Target, a YcgL domain-containing protein (ENI98_03770) from a Gammaproteobacteria bacterium: MMKIFNCSVYKSTRKMDTYLFVPLNTELENLPSALLETLGKLEHVMDLTLSEEKKLARNNSRKVIQSLKTEGYYLQLPALSQPIVP

Starting binder, a nanobody (VHH): EVQLVESGGGLVQTGGSLRLSCTASGSISRFLFMGWYRQVPGTQYELVAGIDFLGATNYEDSVKGRFTISRDNAKNTLYLQMNSLKPEDTGMYYCAGLLKTSNRPSWGQGTQVTVSS

The site spanned target helices (A34, L35, T38), strands (T18, L75) and loops (K15, Y73, L77 to P83). The binder approached it with all three CDRs and framework residues Y37, Y45, Y94 and W107. Numbering runs sequentially along each chain, without an antibody scheme.

All structures and effects were predicted by computer, and none was measured. Each variant carried mutations in the template, the best binder up to that point, and was compared with it.

## Variant 1: F33L/L98W

F33 in CDR1 rested against target L77, while L98 in CDR3 had no stable contact. The pair was predicted to be harmless overall, and the template was kept. No reliable pose emerged, leaving the role of either mutation uncertain.

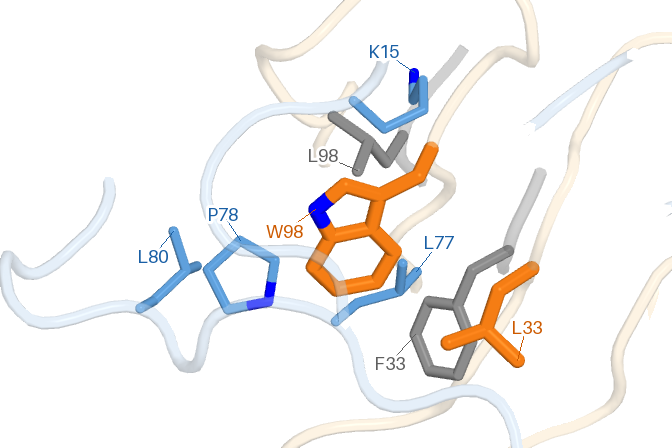
F33L/L98W near target K15, L77, P78 and L80, with old side chains gray, new ones orange and target residues blue. These views use one predicted model apiece and draw its polar contacts as dashes; the text follows the consensus of the predictions, so the two can differ.

## Variant 2: A56R

A56 in CDR2 lay against target E71. Arginine here was expected to reduce affinity. The complex could not be modelled with confidence; although arginine can pair with glutamate, it may have been too long for this spot.

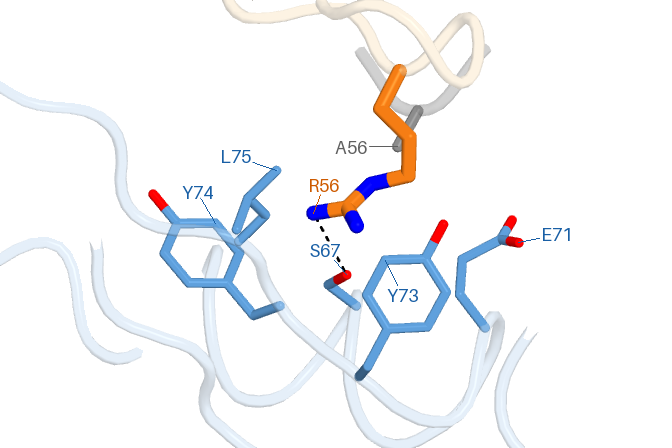
A56R near target E71, Y73 and Y74.

## Variant 3: N103Y

N103 in CDR3 only grazed target K15 and M16. The tyrosine variant came out ahead in the prediction and became the template.

Y103 packed against target K15, M16 and P78 and hydrogen-bonded to T18. Its ring probably supplied the reach and surface that asparagine lacked, while retaining a polar tip. Elsewhere, binder D61 gained a salt bridge to target R62 and binder L98 met target L80, while binder L99 and S102 lost their backbone hydrogen bonds to target K15.

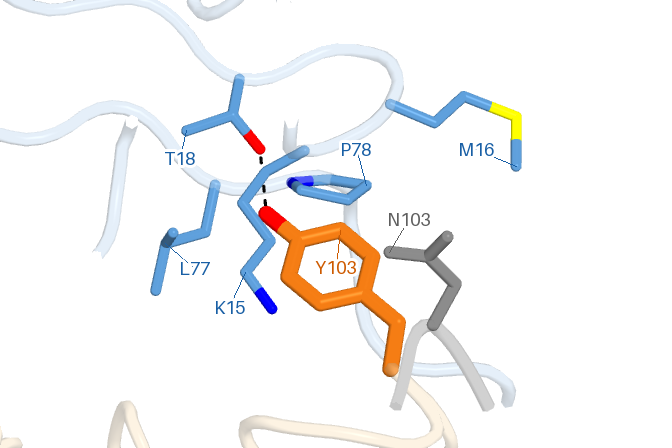
N103Y with target K15, M16, T18 and P78.

## Variant 4: F53L

F53 in CDR2 covered A34, L35 and T38 on a target helix. Leucine was predicted to be harmful in this template. With no dependable pose, there were no contacts to explain why.

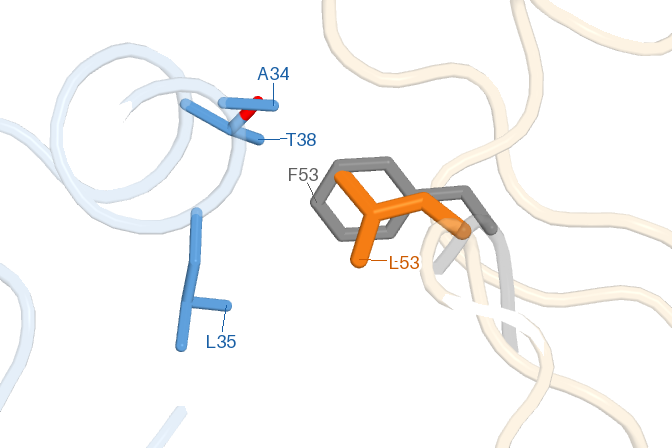
F53L beside target A34, L35 and T38.

## Variant 5: N58G/G97F

N58 in CDR2 brushed target K63 and Y74, and G97 in CDR3 made faint contact with target L80. A large drop in affinity was expected, and the binder could not be placed reliably. Glycine might have loosened CDR2, or phenylalanine crowded the base of CDR3, but the effects could not be separated.

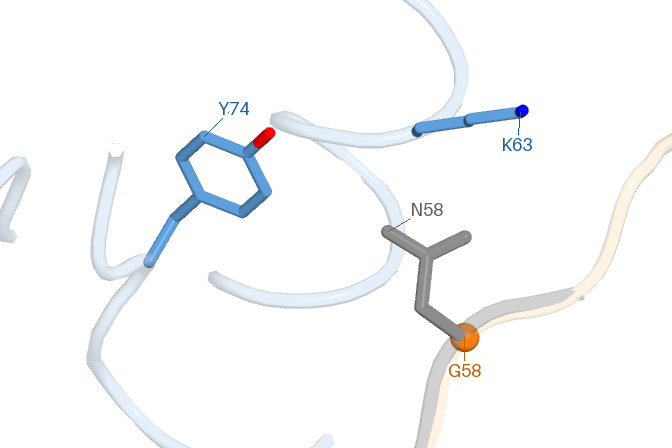
N58G near target K63 and Y74, overlaid on the template's pose.

## Variant 6: F33V

This mutation shortened the CDR1 side chain that leaned on target L77. It came out behind in the prediction. V33 touched target L75 and L77, but the pose shifted. Binder L32, Y37 and L98 gained contacts, while L32, F53 and L54 lost those with target L77, T38 and L35, respectively. The small, branched valine may have seated the neighboring hydrophobic residues less well.

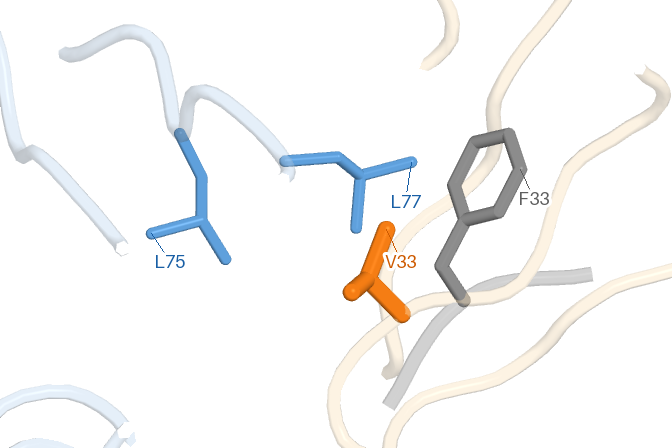
F33V against target L75 and L77.

## Variant 7: T57K/T101I

T57 in CDR2 had no consistent target contact, and T101 in CDR3 skimmed target K15. Together the mutations were expected to enhance affinity, and both entered the template. K57 still lacked a stable partner and I101 remained at the fringe of target K15, so the contacts neither explained the gain nor singled out either mutation.

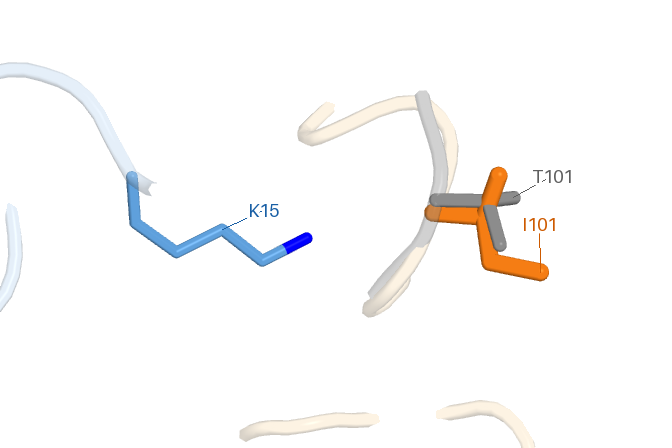
T101I near target K15.

## Variant 8: G97L/Y103R

In CDR3, G97 sat at the edge of target L80, while Y103 packed against target K15 and P78 and hydrogen-bonded to T18. The variant fell far behind in the prediction and had no trustworthy pose. Arginine would exchange a ring for a positive charge beside the target's lysine, although added bulk at 97 could equally have been responsible.

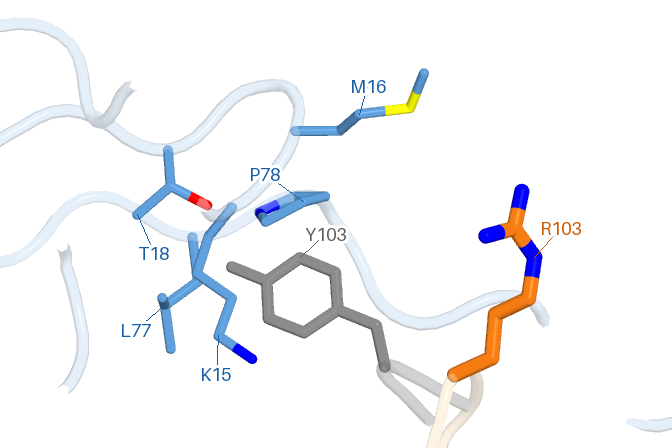
Y103R near target K15, T18 and P78, overlaid on the template's pose.

## Variant 9: F53Y/P105S

F53 contacted target A34, L35 and T38, and P105 in CDR3 lay on target L80. This combination was predicted to be very harmful. Its binding mode was unresolved. Both mutations brought a hydroxyl to a largely nonpolar contact, and serine also removed proline's rigidity, so either could have contributed.

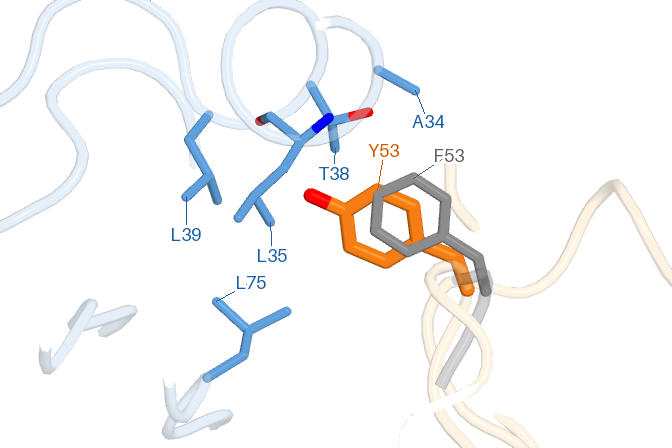
F53Y near target A34, L35 and T38, overlaid on the template's pose.

## Variant 10: D52S/Y103L

D52 in CDR2 hydrogen-bonded to target Y73, and Y103 engaged target K15, T18 and P78. Replacing both was expected to reduce affinity sharply. No convincing pose was found. Serine might not reach Y73, and a leucine side chain cannot hydrogen-bond to T18, so two polar anchors may have gone at once.

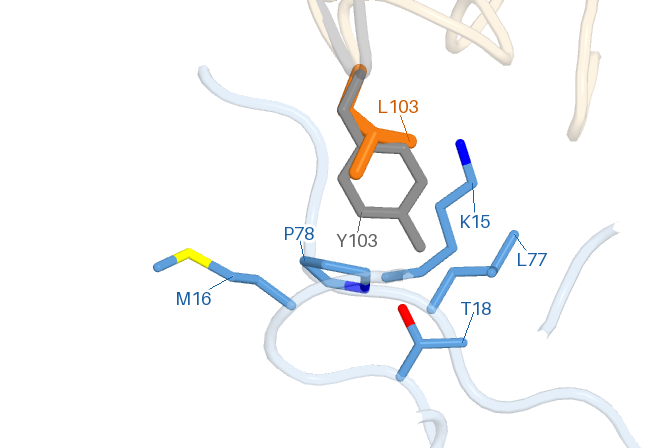
Y103L near target K15, T18 and P78, overlaid on the template's pose.

## Variant 11: A56L/N58Y

Within CDR2, A56 touched target E71 and N58 lightly met target K63. The prediction put this variant far behind, with its placement uncertain. As with A56R, a larger side chain at 56 may have lacked room, though the tyrosine could also have interfered.

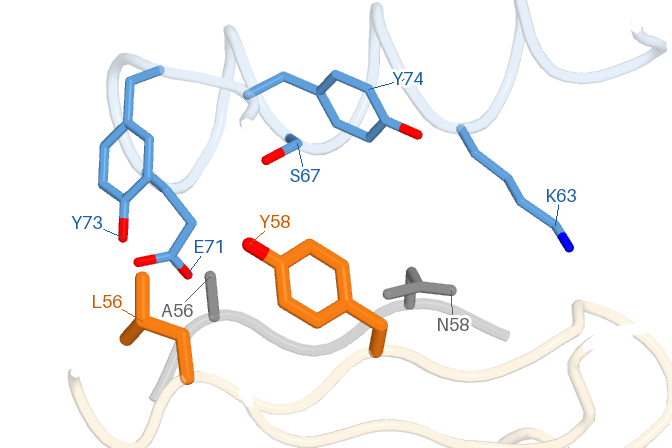
A56L/N58Y near target K63, E71 and Y74.

## Variant 12: F53L/L98W

F53 sat on target A34, L35 and T38, and L98 on target L80. The pair was predicted to be harmful.

In a shifted pose, L53 retained target A34 and L35, while W98 lay against target K15, L77 and P78. Binder L32 traded target L77 for K15 and T38, and binder L99 regained its backbone hydrogen bond to K15. Y103, however, lost target T18 and P78, suggesting that the bulky tryptophan competed for its patch.

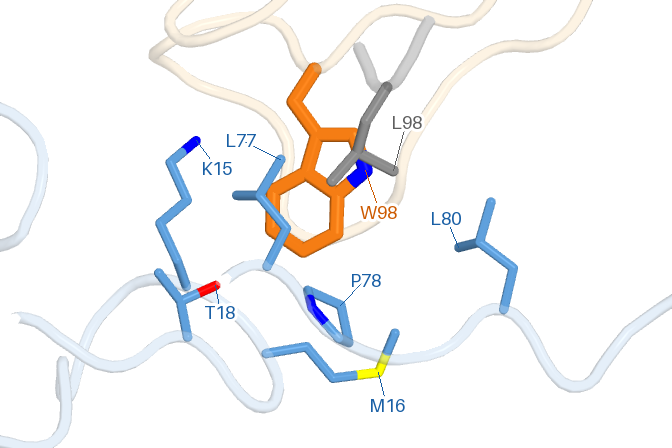
L98W among target K15, L77, P78 and L80.

## Variant 13: L32A

L32 in CDR1 packed against target L75 and L77. Alanine was expected to reduce affinity greatly, and no well-defined pose remained. A methyl group probably could not fill the space against the two target leucines, pointing to L32 as a central hydrophobic anchor.

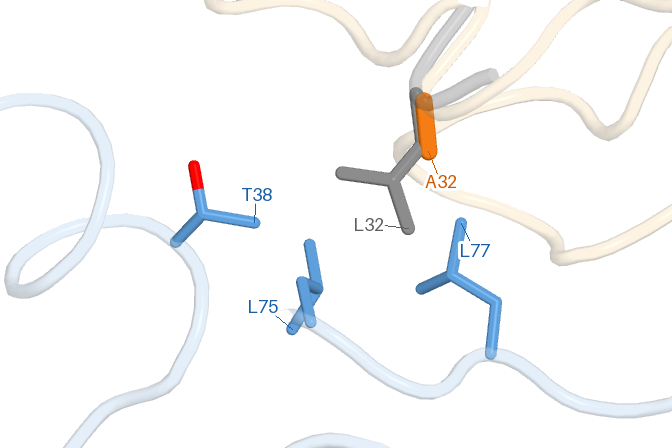
L32A beside target T38, L75 and L77.

## Variant 14: L54Q/G97L

L54 in CDR2 nestled among target P32, L35 and Y73, while G97 just reached target L80. The variant came out far behind in the prediction, without a reliable pose. A polar amide would probably suit the nonpolar patch poorly, but every variant that enlarged G97 had fared similarly, so the loss could not be assigned to L54Q alone.

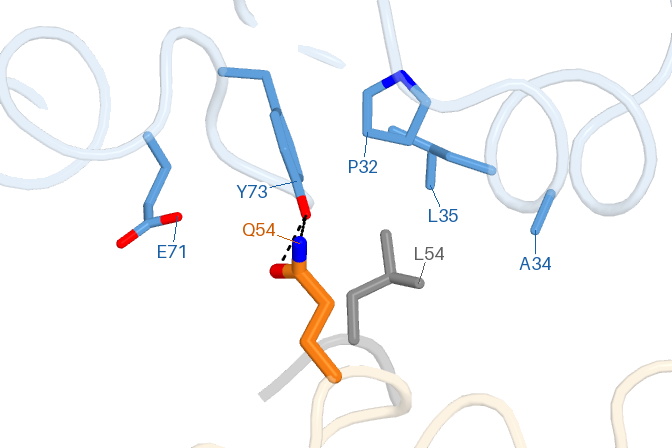
L54Q near target P32, L35 and Y73.

## Variant 15: F53L

F53, still against target A34, L35 and T38, was changed alone in the template containing K57 and I101. Leucine was predicted to be helpful and was carried forward.

L53 touched only target L35, while binder L32 gained target T38 and binder Y59 recovered a backbone hydrogen bond to target K63. The contacts did not explain why the same mutation had come out behind in variant 4. Its effect may have depended on T57K/T101I, or reflected uncertainty in the predictions. The result also implicated L98W in the setback of variant 12.

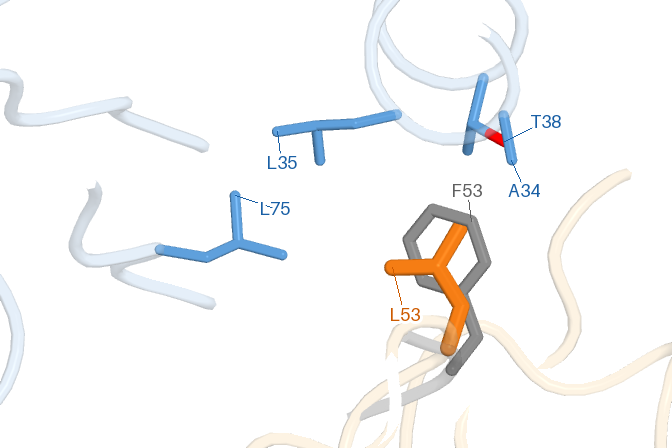
F53L beside target A34, L35 and T38.

## Variant 16: Y59E

Y59 in CDR2 made a backbone hydrogen bond to target K63. Glutamate was expected to leave affinity about the same, and the template stood. E59 kept that bond, which presumably did not depend on the side chain, and binder L53 picked up target A34.

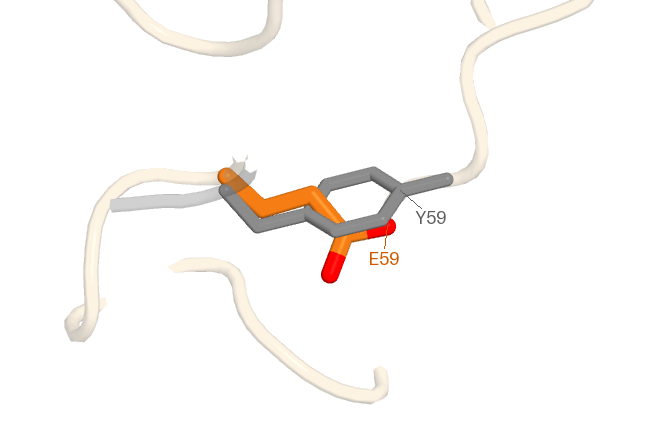
Y59E, with no target residue close enough to be drawn.

## The final design and the target's preferences

The best design, variant 15, carried F53L/T57K/T101I/N103Y: EVQLVESGGGLVQTGGSLRLSCTASGSISRFLFMGWYRQVPGTQYELVAGIDLLGAKNYEDSVKGRFTISRDNAKNTLYLQMNSLKPEDTGMYYCAGLLKISYRPSWGQGTQVTVSS

It came out far ahead of the starting binder in the prediction, although its interface was modelled with only moderate confidence.

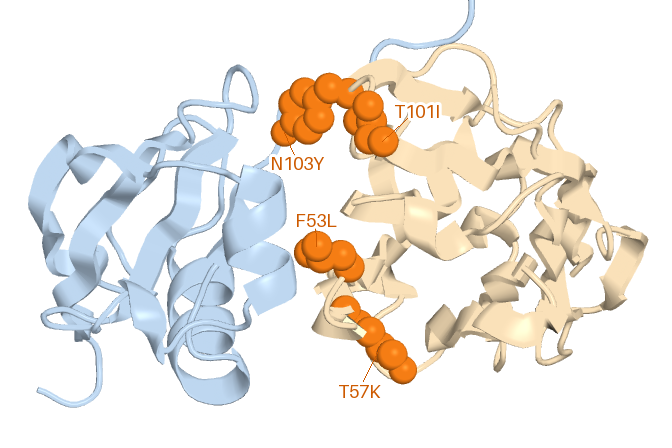
The final complex, with the target pale blue, the binder pale orange and mutated side chains as orange spheres.

The predictions favored substantial hydrophobic side chains at binder positions 32 and 33, against target L75 and L77, and tyrosine at 103, combining packing on target K15 and P78 with a hydrogen bond to T18. Leucine at 53 was preferred only in the later template containing K57 and I101, a pair whose benefit remained unexplained. Position 59 tolerated glutamate.

The best model also kept binder L54 on target P32, L35 and Y73, binder D52 bonded to Y73, and binder K100 linked to target K15 by a backbone hydrogen bond. Binder Y37, L98 and P105 surrounded target L80, with Y45 and W107 along target S81 to P83. None of these positions was tested alone.

Single mutations argued against alanine at 32, valine at 33 and arginine at 56. Less directly, the paired mutations disfavored enlarging G97 or L98, introducing polarity at 54 or 105, and giving up D52 or Y103.